Mutating a nanobody against a Shinella response regulator

An aspartate on one helix of the target, a response regulator from Shinella, lies within reach of two of the starting nanobody's binding loops. All structures and binding effects described here come from computer prediction, and none has been measured in a laboratory.

Target sequence: MRKVLVVEDEVLIRLTLVDALHEAGFDVLDTGSAEHAIEIINAQTIHLLFTDIQLPGKLTGLDLAHRVFERFPDAGIIVASGRIQPMSTDLPPAAKFFSKPFGFDEIIACFKGMNRP

Starting nanobody: QVQLVESGGGSVQPGESLRLSCQASGRISSLLNMAWYRQAPGKQRELVARINWGGVAEYGDSAWGRFTISRDNTRNTVYLQMTSLNVEDTAVYYCNGAGYSSGEKVERVEYWGRGTQVTVSS

Predicted starting complex, target first:
Amino acid sequence: MRKVLVVEDEVLIRLTLVDALHEAGFDVLDTGSAEHAIEIINAQTIHLLFTDIQLPGKLTGLDLAHRVFERFPDAGIIVASGRIQPMSTDLPPAAKFFSKPFGFDEIIACFKGMNRP
Amino acid sequence: QVQLVESGGGSVQPGESLRLSCQASGRISSLLNMAWYRQAPGKQRELVARINWGGVAEYGDSAWGRFTISRDNTRNTVYLQMTSLNVEDTAVYYCNGAGYSSGEKVERVEYWGRGTQVTVSS
């Protein structure tokens, strides 16, 4: 069972996505900040990341995405934003970008297509 | 804020090698992309090489097969290894860094160093 880290500061969006991912068969961890997410990835392995770009604190979701890629090069990464369109060079290799609003089914389908044996 | 300081420039003969370094100070996360540009007298500034945080590099035509960009994220440093230098490589070489500001307004930001002179002459 693949472990997804969901990083989103808007509680309703975060918990709804967590519920949808649980129902789709993923093991899900969640947090509202990049700093706490970094503590999580330092303590355990994750296979998939969902992160919003705009997060509270000193780090963005783009910063987090690159740190996840450094630590887990095979991890699937989705980056989302409602205000920013990142350049492809702003993302780790093979990361996917979704503009808000997005369908939770789109996120789930994207994750199911990643790291398939 | 980020400050970029170049070093490693100088005078060399054709065929020789130089290694440029750019030390960044300040917020690491704002430097998702780092690059080297150059400008010869009377010419437009042109991209030499660019590298993202994950180490994926892109090269301009001027660097074709002769130059290698790399970065050390723990030292906040980007390098340009230049080999087989020729007179046409004479220019001021500029370090460039780009990323995003954090906090309530996440915006793309860009920083430039003041440049280092590379002179190739016989």
């Amino acid at each position: 069972m693949r472990k997804v880290l969901v990083v989103e500061d808007e509680v309703l969006i975060r918990l709804t996505l967590v519920d949808a991912l649980h129902e789709a068969g993923f093991d899900v961890l969640d947090t509202g900040s990049a700093e706490h997410a970094i503590e999580i990835i330092n303590a355990q392995t994750i296979h998939l990341l969902f992160t919003d770009i705009q997060l509270p604190g000193k780090l963005t979701g783009l910063d987090l995405a690159h740190r996840v890629f450094e630590r887990f090069p095979d991890a699937g990464i989705i980056v989302a934003s409602g205000r920013i369109q990142p350049m492809s060079t702003d993302l780790p290799p093979a990361a996917k970008f979704f503009s808000k609003p997005f369908g939770f089914d789109e996120i789930i389908a994207c994750f199911k297509g990643m790291n398939r044996p | 804020q980020v400050q970029l300081v170049e070093s490693g420039g100088g005078s060399v003969q054709p065929g020789e090698s130089l290694r440029l370094s750019c030390q960044a100070s300040g917020r690491i996360s704002s430097l998702l992309n780092m690059a080297w540009y150059r400008q010869a007298p009377g010419k437009q500034r042109e991209l030499v090489a660019r590298i993202n945080w994950g180490g994926v590099a892109e090269y301009g035509d001027s660097a074709w097969g002769r130059f290698t960009i790399s970065r050390d994220n723990t030292r906040n440093t980007v390098y340009l290894q230049m080999t087989s230098l020729n007179v046409e490589d004479t220019a001021v070489y500029y370090c460039n860094g780009a990323g995003y500001s954090s906090g309530e307004k996440v915006e793309r930001v860009e920083y430039w160093g003041r440049g280092t002179q590379v002179t190739v002459s016989s």

Residues are numbered sequentially along each chain, not by an antibody scheme. That aspartate is the target's Asp90, and the nanobody meets it with Asn33 in CDR1 and with Tyr100 and Arg108 in CDR3. The site also includes the target helix carrying Leu62 to Glu70 and the loops around Gln54 and Ile84. All mutations are in the nanobody, and each mutant is compared with the parent, the best design so far.

Does Ser30→Thr damage binding to the target?

Prediction: It doesn't; binding improves. Ser30 in CDR1 has no steady contact, whereas threonine rests against the target's Asp63 and hydrogen-bonds to Arg67. Its added methyl group may help hold the hydroxyl in place. The nanobody's Trp53, Val56 and Tyr100 also gain contacts, while Asn33 loses some packing. This mutant becomes the parent.

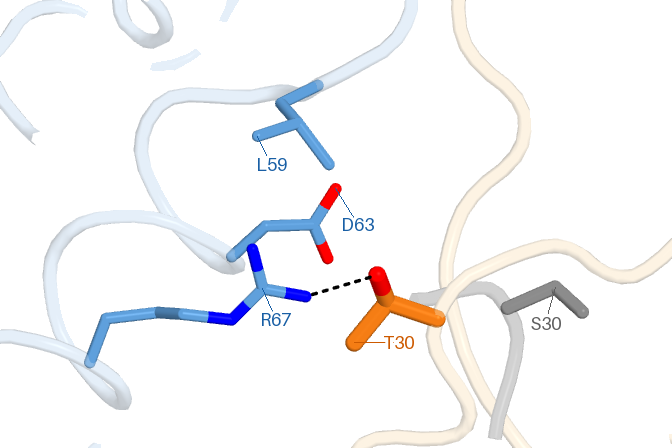
Ser30→Thr near target Leu59, Asp63 and Arg67, with the old side chain gray, the new one orange and target residues blue. Throughout, dashed lines are the polar contacts of just the one model drawn; the description keeps to bonds found in a majority of the models.

Would I regret ordering Arg108→Tyr, binding-wise?

Prediction: Probably; binding gets far worse. Arg108 in CDR3 lies against the target's Met87 and forms a salt bridge with Asp90. The mutant cannot be placed reliably on the target, plausibly because tyrosine has no positive charge to offer.

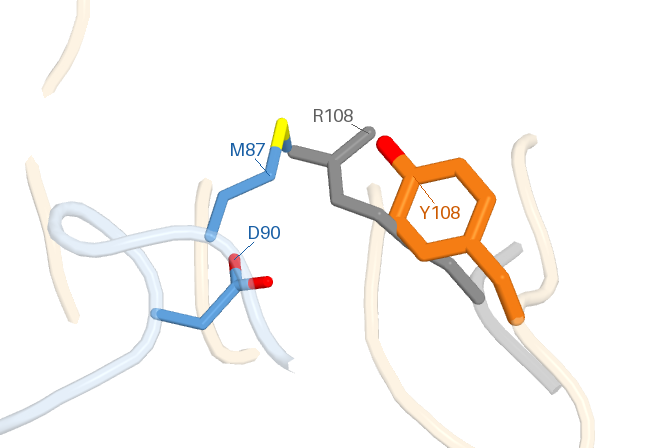
Arg108→Tyr beside target Met87 and Asp90.

Does Asn33→Arg + Gly54→Ser + Tyr100→Asn + Val106→Arg make the nanobody a weaker binder?

Prediction: Yes, much weaker. In the parent, Asn33 and Tyr100 both hydrogen-bond to the target's Asp90, Val106 touches Gln54 and Thr60, and Gly54 grazes Phe69 and Glu70. No dependable complex emerges, and the blame cannot be divided among the four mutations.

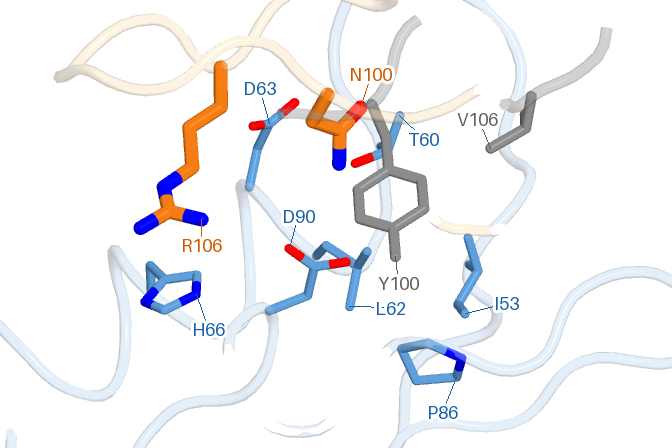
Tyr100→Asn and Val106→Arg, with target residues including Thr60, Leu62, Pro86 and Asp90.

Is Gly54→Phe harmful to binding?

Prediction: It is; binding suffers. Gly54 in CDR2 only skims the target's Phe69 and Glu70, and the mutant's position is uncertain. A bulky ring may not fit so close to the helix, or the loop may need glycine's flexibility.

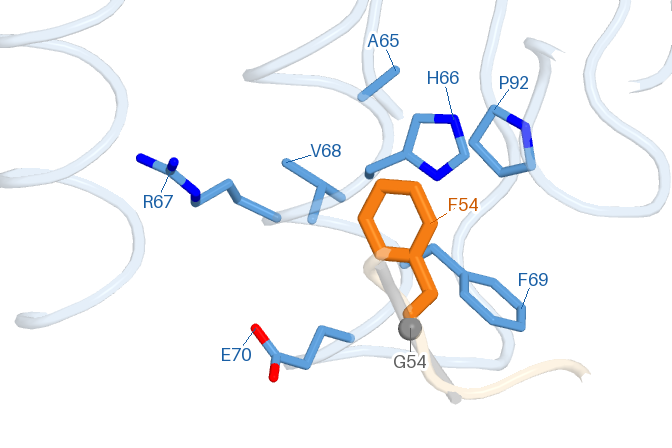
Gly54→Phe laid onto the parent's pose, near target His66, Phe69 and Glu70.

Is Asn33→Asp an order I'd regret?

Prediction: Probably; binding is far worse. Asn33 hydrogen-bonds to the target's Asp90 and the backbone of Thr89, while the mutant finds no convincing fit. Aspartate keeps the shape but lacks the amide donor, and its charge probably repels Asp90.

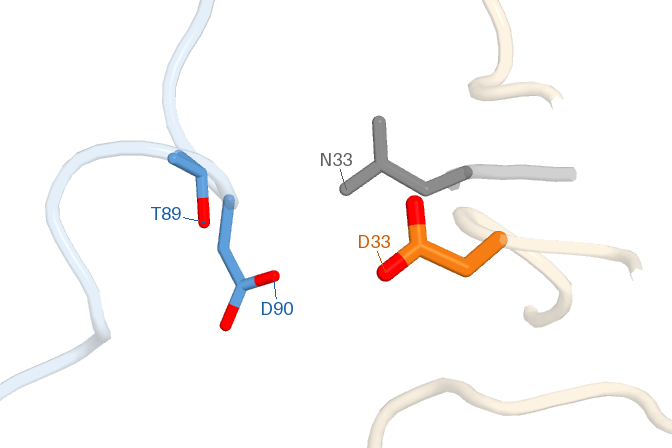
Asn33→Asp beside target Thr89 and Asp90.

Does Asn33→Thr + Trp53→Phe + Tyr100→Val + Arg108→Ser weaken the binder?

Prediction: Yes, greatly. Three of the replaced residues bond to the target's Asp90. The fourth, Trp53 in CDR2, covers His66, Arg67 and Glu70 and hydrogen-bonds to Glu70, which a phenyl ring cannot do. With both patches altered, no reliable binding mode remains.

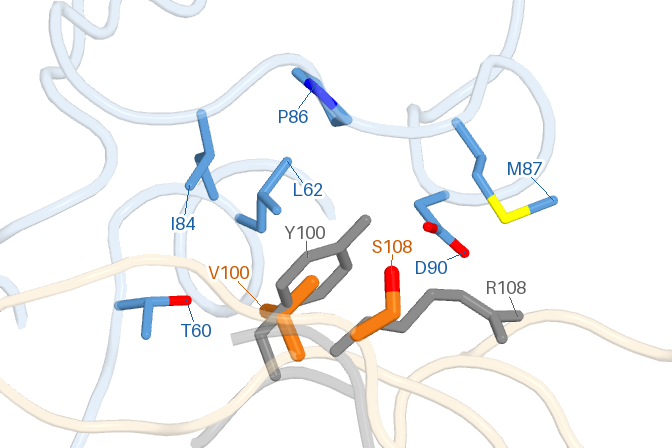
Tyr100→Val and Arg108→Ser laid onto the parent's pose, near target Leu62, Met87 and Asp90.

Does Val106→Ile damage binding?

Prediction: It does; binding declines. Val106 in CDR3 nestles against the target's Gln54 and Thr60, and the mutant cannot be placed with confidence. Space may be tight, though the contacts do not show why one more carbon matters.

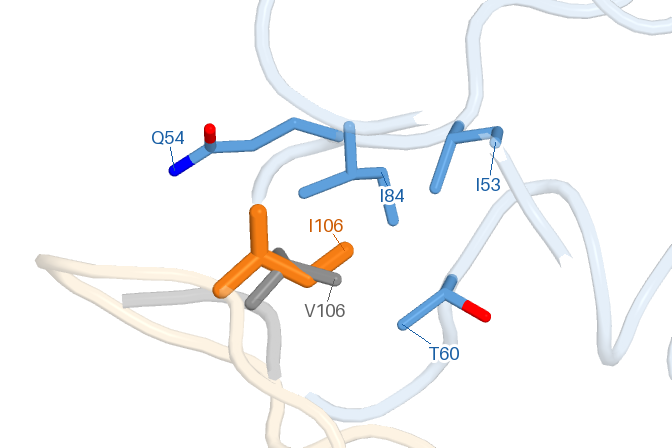
Val106→Ile among target Ile53, Gln54, Thr60 and Ile84.

Would I be sorry to have ordered Glu104→Arg?

Prediction: Probably; binding gets much worse. Glu104 in CDR3 hydrogen-bonds to the target's Gln54 through its backbone, which arginine could also do. The contacts therefore do not explain the mutant's uncertain placement, although the reversed charge may matter.

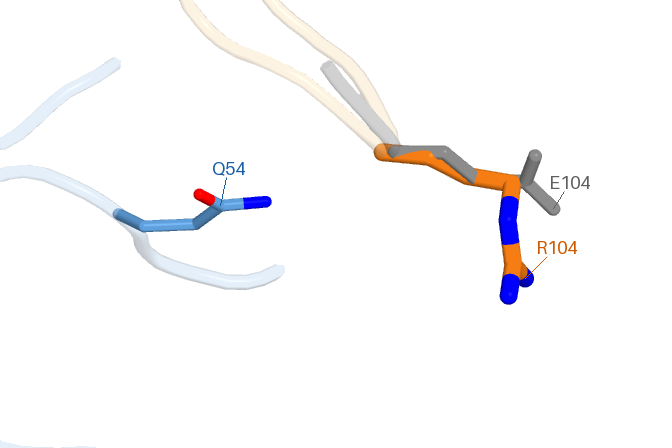
Glu104→Arg beside target Gln54.

Does Thr30→Val + Val56→Ile + Tyr100→Gly + Arg108→Leu make for a weaker binder?

Prediction: Yes, far weaker. These mutations remove the groups that bond Thr30 to the target's Arg67, and Tyr100 and Arg108 to Asp90. They also enlarge residue 56, which touches Phe69. No credible complex results, and no single cause is isolated.

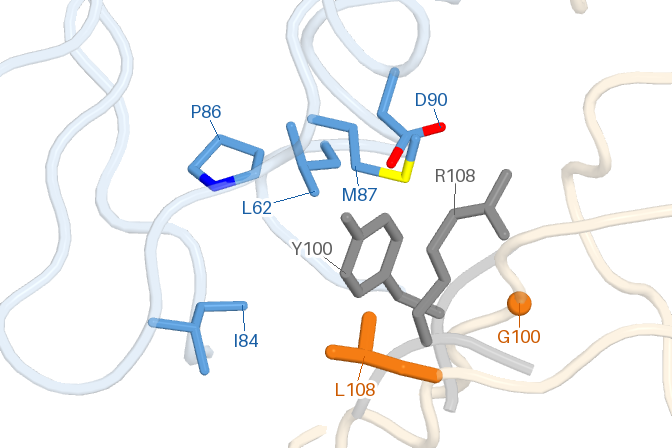
Tyr100→Gly and Arg108→Leu laid onto the parent's pose, near target Ile84, Pro86, Met87 and Asp90.

Does Asn33→Asp + Tyr100→Phe + Ser101→Gly + Arg108→Lys hurt binding?

Prediction: It does, badly, leaving no trustworthy pose. Ser101 only brushes the target's Thr60, but the other three residues all bond to Asp90. Since Asn33→Asp is predicted to be very damaging alone, this mutant cannot tell us whether Phe100 or Lys108 is tolerated.

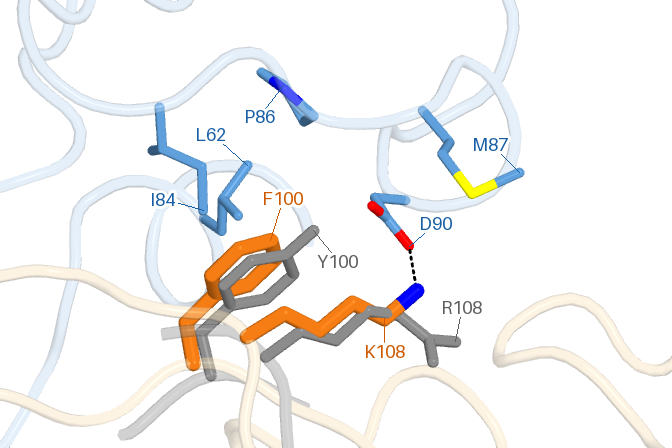
Tyr100→Phe and Arg108→Lys near target Leu62, Pro86, Met87 and Asp90.

Would ordering Thr30→Gly be cause for regret?

Prediction: Probably; binding is far worse. Glycine has no side chain to meet the target's Asp63 or bond to Arg67, and the mutant settles into no clear pose. It may also loosen CDR1.

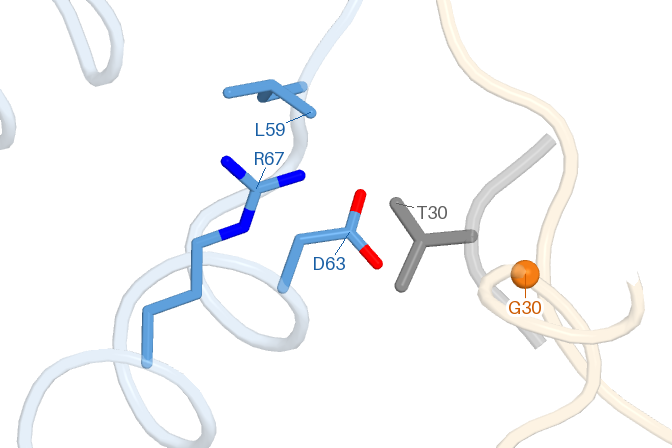
Thr30→Gly near target Leu59, Asp63 and Arg67.

Does Leu32→Ile make the nanobody bind more weakly?

Prediction: No, more strongly. Leu32 in CDR1 contacts the target's Leu62 and His66, while isoleucine keeps His66 and trades Leu62 for Asp90. Branching nearer the backbone may fit better between the two helices. The framework's Asn73 also regains a hydrogen bond to the target's Glu70. This mutant becomes the parent.

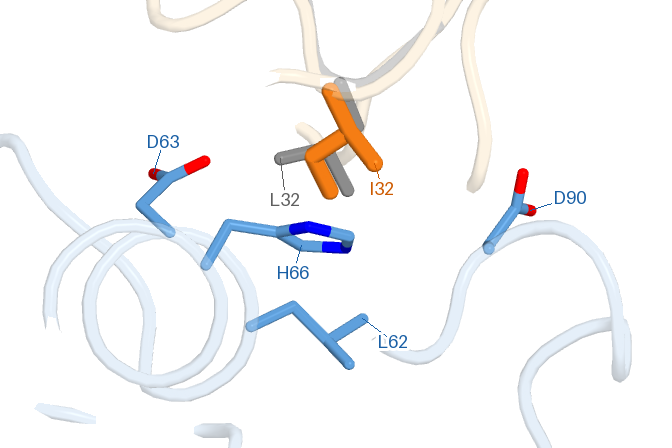
Leu32→Ile among target Leu62, Asp63, His66 and Asp90.

Is Tyr100→Val damaging to binding?

Prediction: It is, severely. Tyr100 fits among the target's Leu62, Ile84, Pro86 and Asp90, and now hydrogen-bonds to the Met87 backbone as well as Asp90. Valine gives no reliable complex, probably because it is too short and has no hydroxyl.

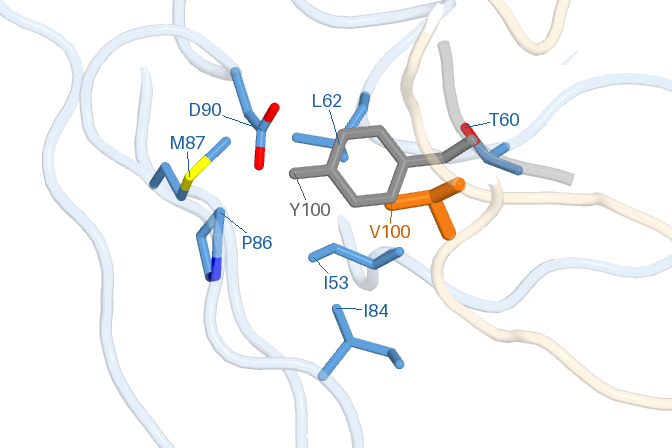
Tyr100→Val, with target residues including Leu62, Ile84, Pro86, Met87 and Asp90.

Would I regret ordering Trp53→Gln + Gly54→Glu + Ser102→Asn + Glu104→Asp?

Prediction: Probably; binding falls sharply, and the pose becomes uncertain. CDR2 loses the ring covering the target's His66, Arg67 and Glu70, and gains a negative charge near Glu70. In CDR3, the mutations alter Ser102, which contacts Lys58, and Glu104, whose backbone now bonds to Arg83. Any of these could contribute.

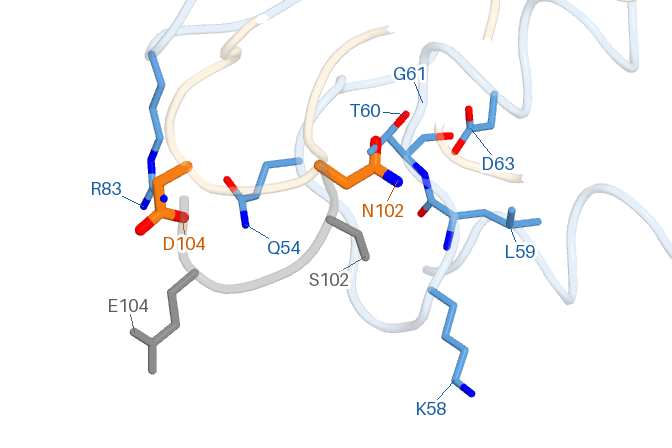
Ser102→Asn and Glu104→Asp laid onto the parent's pose, near target Gln54, Lys58 and Arg83.

Does Val56→Ala + Gly99→Ala + Lys105→Asn + Val106→Pro make a weaker binder?

Prediction: No, a stronger one. Asn105 hydrogen-bonds to the target's Arg83, where lysine had no steady partner. Pro106 meets Ile53 in place of valine's Gln54 and Ile84, and may stiffen CDR3. Ala56 keeps the contacts with Phe69 and Pro93, and residue 99 still has no steady contact. The nanobody's Arg50 now reaches the target's Thr89, while Ser102 and Gly103 lose hydrogen bonds. The credit belongs to the set, and this mutant becomes the parent.

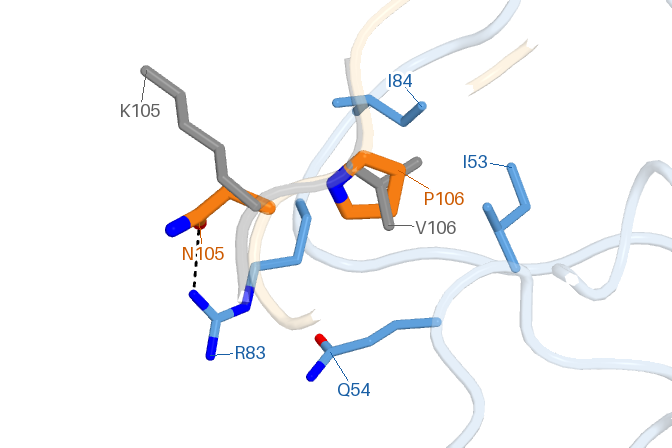
Val106→Pro and Lys105→Asn near target Ile53, Gln54, Arg83 and Ile84.

Does Tyr100→Leu damage binding to the target?

Prediction: It does; binding suffers greatly, and placement is unreliable. Leucine might suit the target's Leu62, Ile84 and Pro86, but it cannot reproduce tyrosine's flat ring or hydroxyl bonding near Met87 and Asp90. As with valine, hydrophobicity alone appears insufficient.

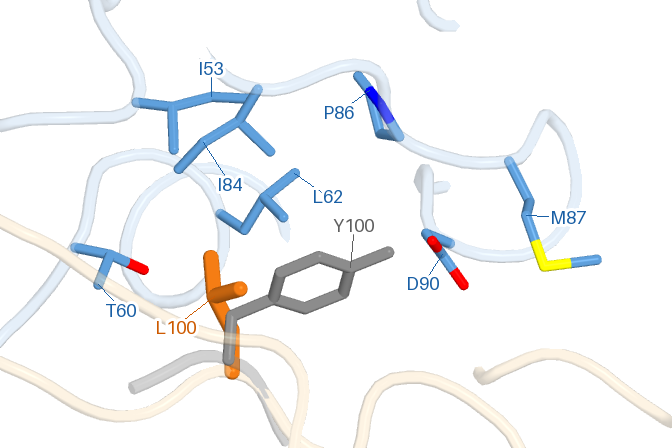
Tyr100→Leu, with target residues including Leu62, Ile84, Pro86, Met87 and Asp90.

Is Asn33→Thr something I'd regret ordering?

Prediction: Probably; binding gets worse. Threonine keeps the hydrogen bond to the target's Asp90 but loses the one to the Thr89 backbone. Asparagine's longer amide seems better able to serve both partners.

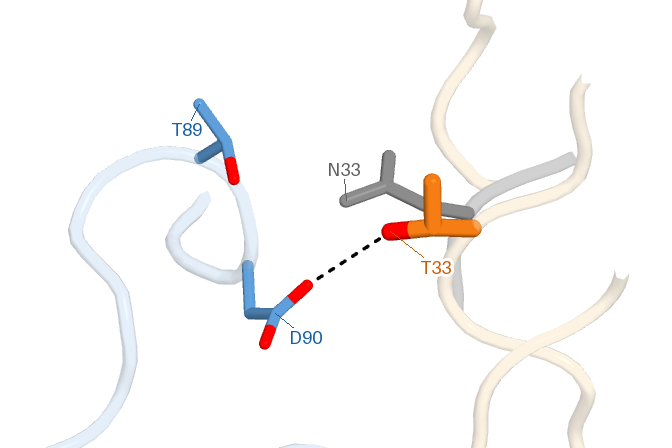
Asn33→Thr beside target Thr89 and Asp90.

Does Gly103→Asp leave the nanobody a weaker binder?

Prediction: Yes, weaker. Gly103 in CDR3 just grazes the target's Gln54, and aspartate makes no steady contact, although Ser102 recovers its hydrogen bond to the Lys58 backbone. The contacts do not explain the decline; the turn may simply prefer glycine.

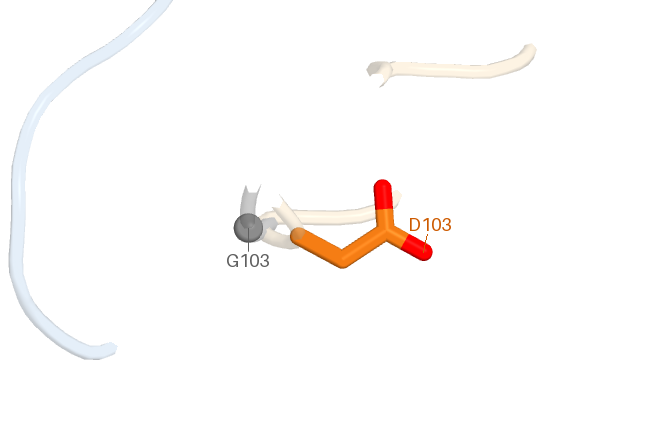
Gly103→Asp, with no target residue close enough to be drawn.

The best design carries Ser30→Thr + Leu32→Ile + Val56→Ala + Gly99→Ala + Lys105→Asn + Val106→Pro. It is predicted to bind far better than the starting nanobody, with a confidently modelled interface.

Final nanobody: QVQLVESGGGSVQPGESLRLSCQASGRISTLINMAWYRQAPGKQRELVARINWGGAAEYGDSAWGRFTISRDNTRNTVYLQMTSLNVEDTAVYYCNGAAYSSGENPERVEYWGRGTQVTVSS

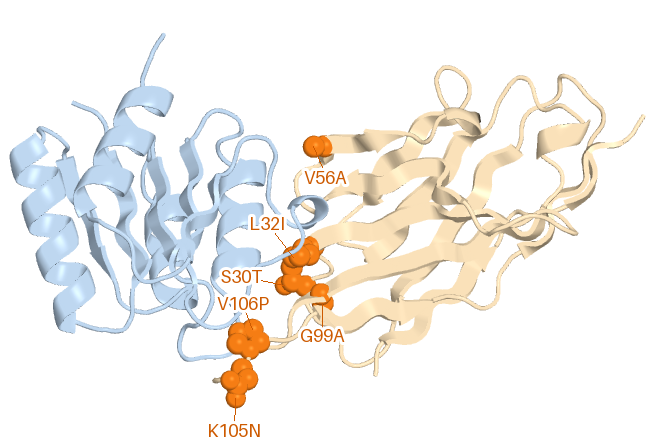
The final complex, with the target pale blue, the nanobody pale orange and side chains that differ from the start as orange spheres.

The predictions favor a binder that surrounds the target's Asp90 with hydrogen-bond donors and a positive charge: asparagine at nanobody position 33, tyrosine at 100 and arginine at 108. The tyrosine also covers the hydrophobic patch of Leu62, Ile84 and Pro86. Along the target helix bearing His66, they favor threonine at 30 and isoleucine at 32. Trp53 spans that helix too, although it is never mutated alone. Ala56, Ala99, Asn105 and Pro106 are favored as a group.

The predictions argue against a negative charge at 33, an aliphatic side chain at 100, tyrosine at 108 and glycine at 30. They also disfavor Phe54, Asp103, Arg104 and Ile106, so even a lightly contacting loop position is not necessarily free to change.